User: The target is an ant venom allergen Sol i 2/4 domain-containing protein from Formicinae: MKNLLLVACLLTISFASDPAKVKKFYDSIDTCVQELHTPGVPKKSPLNIEQYTPDIVLCSLHKHDMIDEQGLIIKEKLFENFDNIISDETKLRQAKEIISMCIEQAYQSPVSNYEKTMAVINCGTRVIDLFEKPQ

The starting antibody Fv is: VH: DVQLVESGGGLVQPGGSRKLSCAASGFLIVLRSNHWVRQAPEKGLEWVAYIGKYADGKYYADTVKGRFTISRDNPKNTLFLQMTSLRSEDTAMYYCARSAKRNGKDLNYMQVWGAGTTVTVSS VL: DIQLTQSPASLAVSLGQRVTISCRASESLSDSDGNLLQWYQQKPGQPPKLLIYAASNLNSGVPARFSGSGSGTDFSLNIHPVEEDDIAMYFCQQSKHNTVTFGGGTKLEIK

Structure prediction before any mutation:
Amino acid sequence: MKNLLLVACLLTISFASDPAKVKKFYDSIDTCVQELHTPGVPKKSPLNIEQYTPDIVLCSLHKHDMIDEQGLIIKEKLFENFDNIISDETKLRQAKEIISMCIEQAYQSPVSNYEKTMAVINCGTRVIDLFEKPQ
Amino acid sequence: DVQLVESGGGLVQPGGSRKLSCAASGFLIVLRSNHWVRQAPEKGLEWVAYIGKYADGKYYADTVKGRFTISRDNPKNTLFLQMTSLRSEDTAMYYCARSAKRNGKDLNYMQVWGAGTTVTVSS
Amino acid sequence: DIQLTQSPASLAVSLGQRVTISCRASESLSDSDGNLLQWYQQKPGQPPKLLIYAASNLNSGVPARFSGSGSGTDFSLNIHPVEEDDIAMYFCQQSKHNTVTFGGGTKLEIK
């Protein structure tokens, strides 16, 4: 009885986000926006997900070492990052489920690793809506 | 294993055109900076062109500016050199090379090289 | 463009001797990022191979008998002791400008 209550309490504990890692994510997006910026075009905001092109997301994943030597997303590293930047347990589970489905879907096609990675990015960019915002 | 394989060389007449390819394996070519370097028979190395990672810039040697275009096809993981208005002095072995990387930054020197492909411009 | 002048153009030495190859730049290759000069080895029938970066740093896997030195406009590649495997062309290369340039090359032979 007492051990069952302890397990139940642990299962309902939401993970707190790490503000430094949240900031690191958005700083990497800003860096990628600057690297990809076309002179004469208004600069994209790292806080506006609708302005995230697939190339910006690829750049950010690459800077976080989430792309392997073969050009594929390293799911375990991506999920580890989610653990630090999503505090709500329901949102965390949802983000991981979406990415897992995107990977499964993309890897069924006989396309290049670049196309697989870009398909995962296009399918899964909406999970960024689940991230904590910087303070 | 990281590898660069050039192709598309051969004999071409002066004034002609030719497109060289460099197939990359072991990495995504869009994530790195890449170069073309050539070597005329019994001569030294001459840098030809550069393309930066992502949408970064393109740079050319003065000897080829306006005649050669560097590009890439990201789905095919392939770098290209489109050559036009070819001259006899363009006869060379053409190497594809990937920039070195230090502290996450691509640098302007070449760590990985292909075996090269030969272009001969002759009547 | 930055011009790089290598000397000598060719040399032949006995095994075990010391070789010094010079590279002189038309302008300083030193800045806040260090000395922006590289050395490459090219063996017959092979593509170039990076030996030394930033004037004095050995690339991974390069034997310690290779060393580089210099700053500003004057740089040197040193090989000691010379081994038969060192028969090659040697090129310096500047990375200060986006328009990369190479030296004319130095041919090393064994007597």
């Amino acid at each position: 009885m007492k051990n069952l209550l302890l397990v139940a309490c642990l299962l309902t504990i939401s993970f707190a986000s790490d503000p430094a890692k949240v900031k690191k994510f958005y700083d990497s997006i800003d860096t990628c926006v600057q690297e990809l910026h076309t002179p004469g075009v208004p600069k994209k905001s790292p806080l506006n997900i609708e302005q995230y092109t697939p190339d910006i997301v690829l750049c950010s994943l690459h800077k976080h070492d989430m792309i392997d030597e073969q050009g594929l997303i390293i799911k375990e590293k991506l999920f580890e990052n989610f653990d630090n930047i999503i505090s709500d347990e329901t949102k965390l589970r949802q983000a991981k489920e979406i990415i897992s489905m995107c990977i499964e879907q993309a890897y069924q096609s006989p396309v290049s690793n670049y196309e697989k990675t870009m398909a995962v990015i296009n399918c899964g960019t909406r999970v960024i809506d689940l991230f904590e915002k910087p303070q | 294993d990281v590898q660069l394989v050039e192709s598309g060389g051969g004999l071409v007449q002066p004034g002609g055109s030719r497109k060289l390819s460099c197939a990359a394996s072991g990495f995504l070519i869009v994530l790195r900076s890449n170069h073309w370097v050539r070597q005329a028979p019994e001569k030294g190395l001459e840098w030809v062109a550069y393309i930066g990672k992502y949408a970064d810039g393109k740079y050319y040697a003065d000897t080829v500016k306006g005649r050669f275009t560097i590009s890439r096809d990201n789905p095919k993981n392939t770098l290209f050199l489109q050559m036009t208005s070819l001259r006899s002095e363009d006869t060379a072995m053409y190497y594809c090379a990937r920039s070195a990387k230090r502290n996450g930054k691509d640098l302007n020197y070449m760590q990985v090289w292909g075996a090269g492909t030969t272009v001969t411009v002759s009547s | 463009d930055i011009q790089l002048t290598q000397s000598p153009a060719s040399l032949a030495v006995s095994l075990g001797q010391r070789v010094t190859i010079s590279c002189r730049a038309s302008e300083s290759l030193s800045d806040s990022d260090g000395n922006l000069l590289q050395w490459y080895q090219q063996k017959p029938g092979q593509p170039p191979k990076l030996l030394i970066y930033a004037a004095s740093n050995l690339n991974s896997g390069v034997p310690a008998r290779f060393s580089g030195s210099g700053s500003g406009t004057d740089f040197s590649l040193n090989i000691h002791p010379v081994e038969e495997d060192d028969i090659a062309m040697y090129f310096c290369q500047q990375s200060k400008h986006n328009t990369v340039t190479f030296g004319g090359g130095t041919k090393l032979e064994i007597k």

Where does it sit?

Model: The site combines helical target residues, including Glu35, Leu36, Leu58, Cys59, His62, Lys63 and Tyr114, with a loop from Ile67 to Gly71. The antibody approaches through its heavy chain rather than its light chain, and numbering is sequential along each chain. All structures and binding outcomes here are computed, not measured.

User: The first trial is heavy-chain K101Y, in CDR-H3, where lysine only grazes target His62. What happens?

Model: It is predicted to bind better and becomes the working design. Tyr101 packs on His62, and heavy-chain Tyr54 gains contact with target Leu58. An aromatic ring probably offers the histidine a broader surface than flexible lysine.

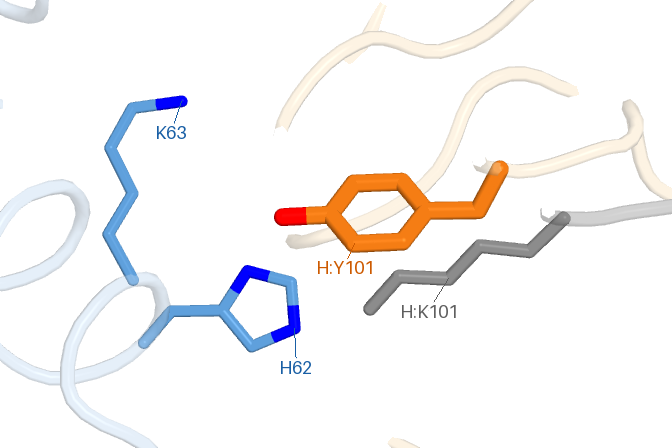
Heavy-chain K101Y near target His62 and Lys63, with the old side chain gray, the new one orange and target residues blue. Here and below, any dashes link polar atoms that lie close in one sampled model; the discussion ignores those that don't recur across predictions.

User: What about heavy-chain Y54M with G104W? Tyr54, in CDR-H2, rests on target Leu36, Leu58 and Cys59, while the Gly104 backbone hydrogen-bonds to target Lys63.

Model: The calculation strongly disfavors the pair, and no reliable pose emerges. Losing the ring or crowding the glycine position could each be responsible.

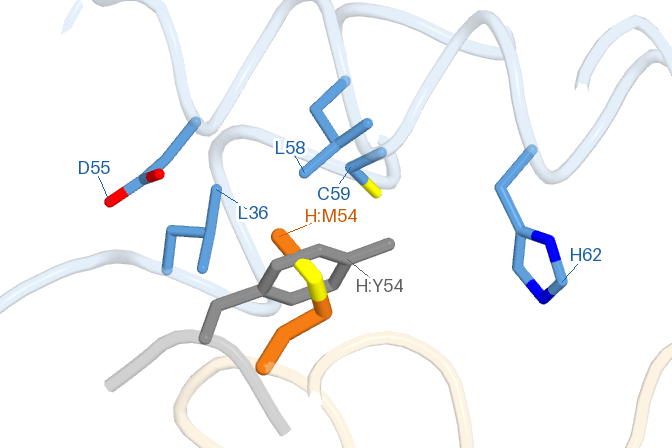
Heavy-chain Y54M with target Leu36, Leu58, Cys59 and His62.

User: And heavy-chain R32Y, in CDR-H1, where arginine just brushes target His62?

Model: The modelled interface improves, so Tyr32 joins the working design. It packs on His62, again suggesting that a ring suits this histidine.

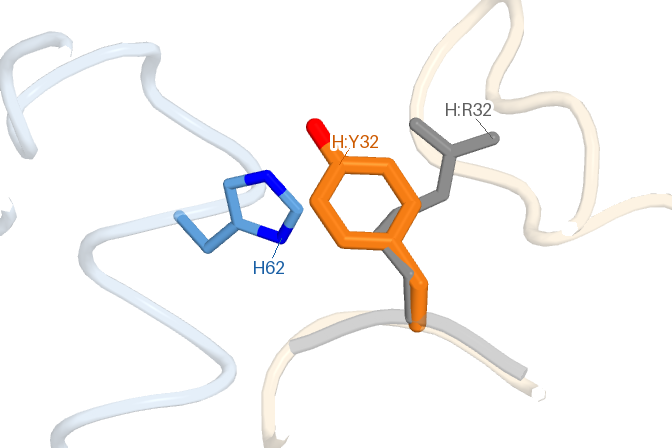
Heavy-chain R32Y beside target His62.

User: Heavy-chain Lys53 forms a salt bridge with target Glu35 but lies near target Lys63. How does K53R fare?

Model: It is predicted to bind worse, so lysine stays. Arginine keeps both the salt bridge and the like-charge neighbor, and heavy-chain Pro75 gains a backbone hydrogen bond to target Ser112. These contacts don't explain the loss.

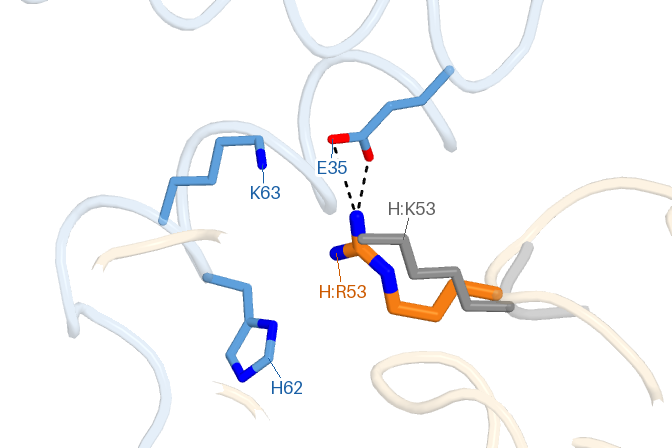
Heavy-chain K53R with target Glu35, His62 and Lys63.

User: Heavy-chain Leu31 lies against target Leu58 and His62. What does L31R do?

Model: It brings a large predicted loss, with no dependable pose, and is dropped. A long, charged side chain may fit poorly in this largely nonpolar spot.

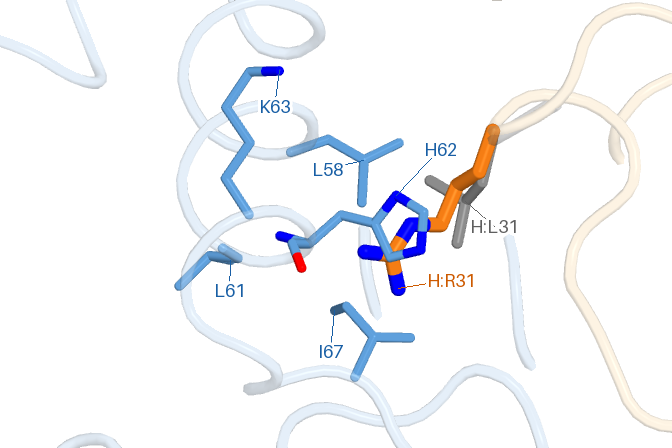
Heavy-chain L31R, overlaid on the earlier pose, with target Leu58, His62 and Ile67.

User: Next come heavy-chain S99A and Y101R. Ser99 has no lasting target contact, and Tyr101 packs on target His62.

Model: The modelled interface deteriorates sharply, and neither is kept. Ala99 makes no steady contact either. Arg101 packs on and hydrogen-bonds to His62 but sits near target Lys63. Repulsion or a changed loop shape might contribute, though this trial cannot separate the mutations.

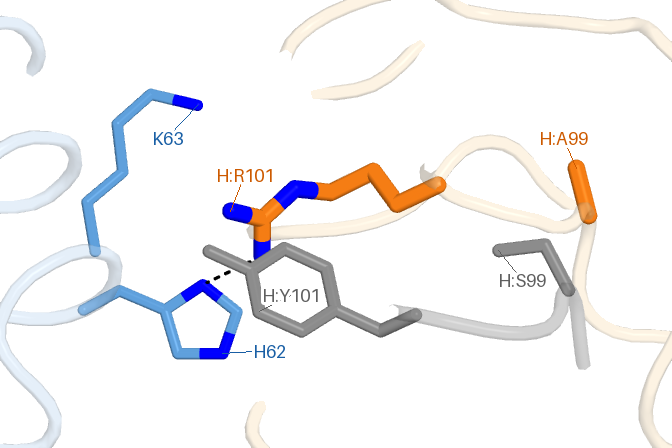
Heavy-chain S99A and Y101R with target His62 and Lys63.

User: What of heavy-chain G52R, where glycine has no steady hold on the target?

Model: The prediction is about level, so glycine stays. Arg52 hydrogen-bonds to the backbone of target Glu35, and heavy-chain Val30, Leu31 and Tyr54 gain contacts. However, the Lys53 salt bridge disappears, as does some packing by heavy-chain Tyr32 and Tyr54. The changes seem to cancel.

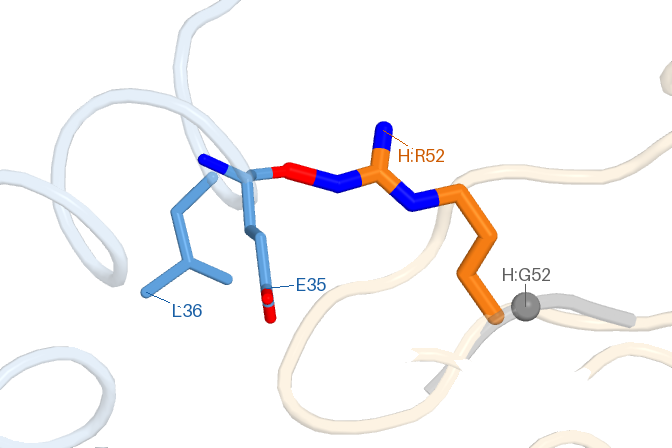
Heavy-chain G52R near target Glu35 and Leu36.

User: And heavy-chain L28V with L31T? Leu28 touches target Gly71 and Tyr114, and Leu31 touches target Leu58 and His62.

Model: Predicted binding is far worse, no convincing pose appears, and both are discarded. Two shorter, beta-branched residues may disturb CDR-H1 packing, but neither can be singled out.

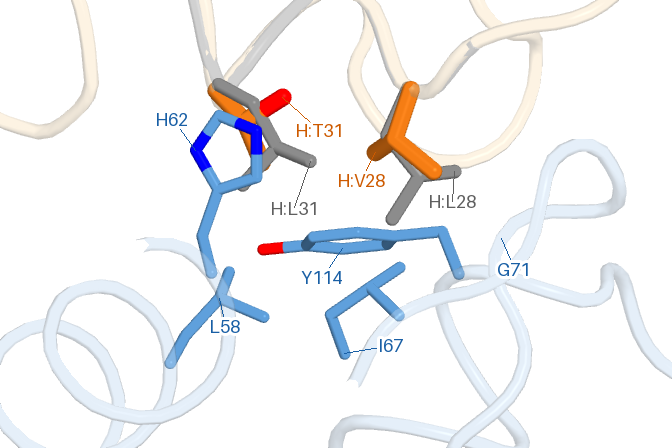
Heavy-chain L28V and L31T, overlaid on the earlier pose, with target Leu58, His62, Gly71 and Tyr114.

User: How about heavy-chain L28A with K53R? Leu28 lies on target Gly71 and Tyr114, and Lys53 pairs with target Glu35.

Model: The calculation favors this pair, and both enter the working design. Ala28 makes a backbone-to-backbone hydrogen bond with target Glu69, while Arg53 keeps the salt bridge. Heavy-chain Val30 reaches target Leu58, Leu31 trades Leu58 for target Ile67, and Tyr32 trades His62 packing for a hydrogen bond to Glu69.

Since K53R alone is disfavored, alanine may let the loop settle differently, but the gain could require both mutations.

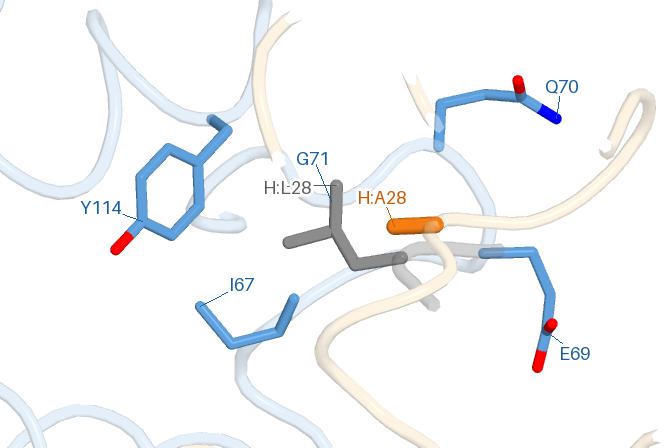
Heavy-chain L28A with target Ile67, Glu69, Gly71 and Tyr114.

User: Now heavy-chain A28K with A55M. Ala28 has that backbone bond, and Ala55 skims target Leu36 and Asp55.

Model: A large predicted loss follows, without a trustworthy pose, so both alanines remain. Either longer side chain might crowd the interface.

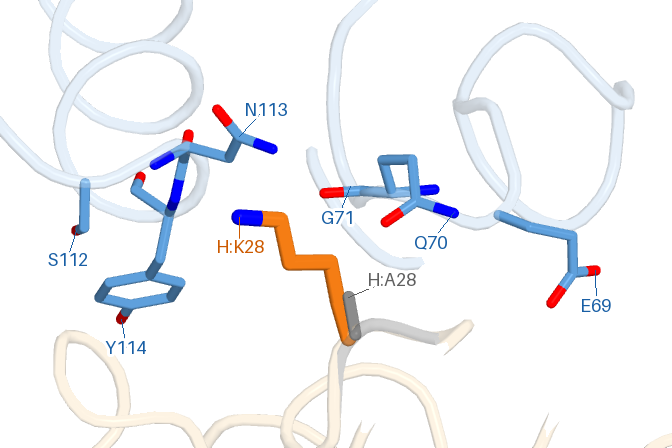
Heavy-chain A28K, overlaid on the earlier pose, with target Glu69, Gly71 and Tyr114.

User: What does heavy-chain A55T do at that light contact with target Leu36 and Asp55?

Model: Predicted binding is essentially unchanged, and it is not adopted. Threonine packs on both residues, so there appears to be room for it but little reward.

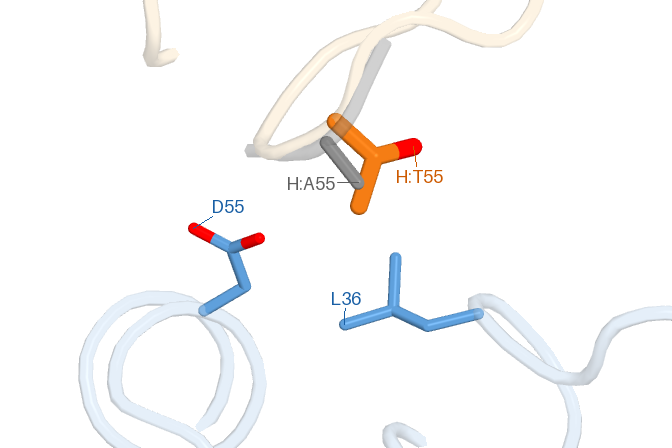
Heavy-chain A55T beside target Leu36 and Asp55.

User: Heavy-chain Leu31 now packs on target His62 and Ile67. What about L31M?

Model: It is strongly disfavored by the calculation, so leucine stays. Methionine touches the same residues, leaving the loss unexplained by contacts. Leucine's particular shape may matter beyond its hydrophobicity.

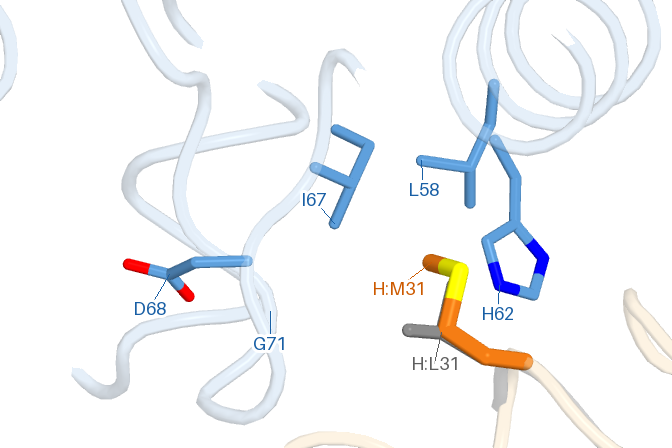
Heavy-chain L31M with target Leu58, His62 and Ile67.

User: And heavy-chain R102D, where arginine makes no consistent target contact?

Model: This is a predicted gain, carried into the working design. Asp102 only grazes target Lys63, but heavy-chain Asn103 now packs on that lysine and forms a backbone hydrogen bond to it. Heavy-chain Ala55 also settles against target Asp55. Reversing the charge plausibly eases the approach of CDR-H3 to Lys63.

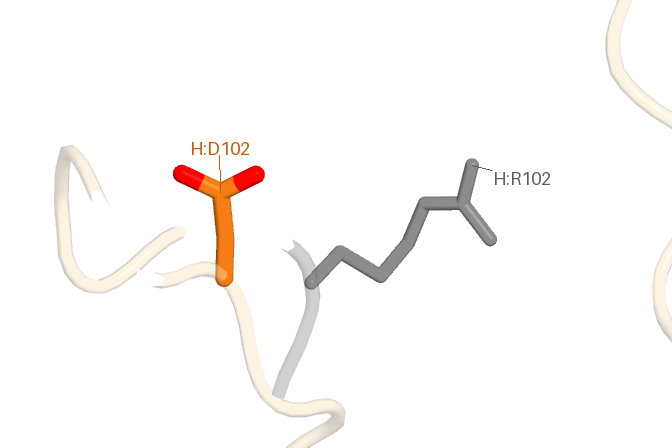
Close-up of heavy-chain R102D, with no target residue near enough to be drawn.

User: What about heavy-chain Y54R with G104F? Tyr54 packs on target Leu36, Leu58, Cys59 and His62 and hydrogen-bonds to His62. The Gly104 backbone bonds to target Lys63.

Model: The design is predicted to bind far worse and finds no reliable pose, so neither is retained. Charge in a nonpolar patch or bulk replacing glycine could each account for it.

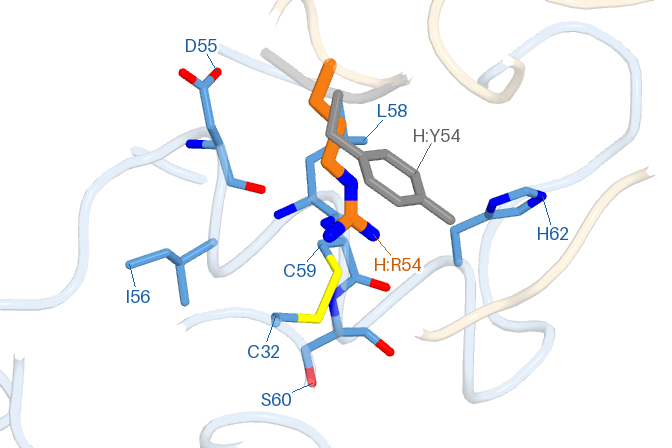
Heavy-chain Y54R, overlaid on the earlier pose, with target Asp55, Leu58, Cys59 and His62.

User: How does heavy-chain Y101R fare alone, replacing the ring on target His62?

Model: The calculation sees little difference, and tyrosine stays. Arg101 packs on His62, hydrogen-bonds to its backbone and forms a salt bridge with target Asp65. Its flat guanidinium group may stand in for the ring. The working design has changed since the pairing with S99A, so that earlier loss cannot simply be assigned to S99A.

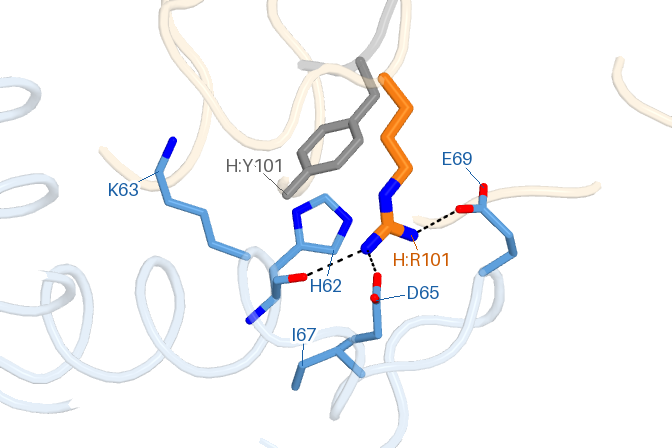
Heavy-chain Y101R with target His62, Lys63 and Asp65.

User: And heavy-chain N103L? Asn103 packs on target Lys63 and makes a backbone hydrogen bond to it.

Model: The modelled interface holds about steady, and asparagine is kept. Leucine loses the packing but preserves the backbone bond, suggesting that this side chain matters little.

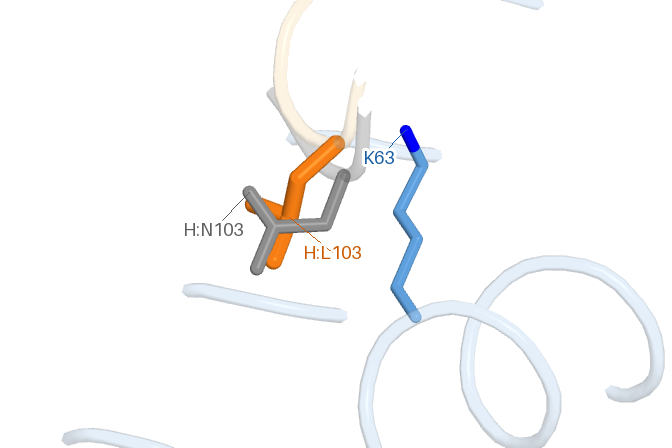
Heavy-chain N103L beside target Lys63.

User: Which design is best overall?

Model: The one with heavy-chain L28A, R32Y, K53R, K101Y and R102D, which is predicted to bind far better than the start, in a confidently modelled pose: VH: DVQLVESGGGLVQPGGSRKLSCAASGFAIVLYSNHWVRQAPEKGLEWVAYIGRYADGKYYADTVKGRFTISRDNPKNTLFLQMTSLRSEDTAMYYCARSAYDNGKDLNYMQVWGAGTTVTVSS VL: DIQLTQSPASLAVSLGQRVTISCRASESLSDSDGNLLQWYQQKPGQPPKLLIYAASNLNSGVPARFSGSGSGTDFSLNIHPVEEDDIAMYFCQQSKHNTVTFGGGTKLEIK

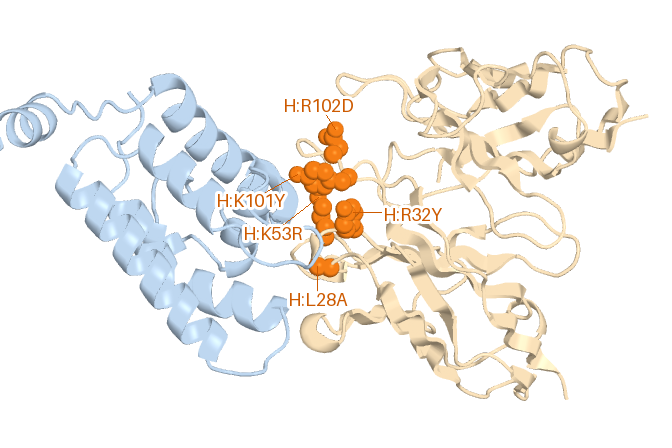
The whole final complex, with the target pale blue, the binder pale orange and side chains differing from the start as orange spheres.

User: So what does this target want from a binder?

Model: The predictions favor close packing around target His62, supplied by heavy-chain Leu31, Tyr54 and Tyr101, though arginine also serves at 101 in the final design. Tyrosine is favored over arginine at heavy-chain 32, even though its His62 contact does not persist. Heavy-chain Val30 and framework Asn74 and Pro75 cover target Tyr114.

Around that core, the predictions favor small heavy-chain Ala28 against the target's Glu69 backbone, together with Arg53 facing target Glu35. Near target Lys63, they prefer aspartate to arginine at heavy-chain 102, with backbone hydrogen bonds from 103 and 104.

They argue against replacing heavy-chain Leu31, even with methionine. Changing heavy-chain Tyr54 while enlarging Gly104, or putting long side chains at both 28 and 55, is also disfavored, although that evidence comes only from pairs. Extra contacts at heavy-chain 52 or 55 bring no predicted gain by themselves.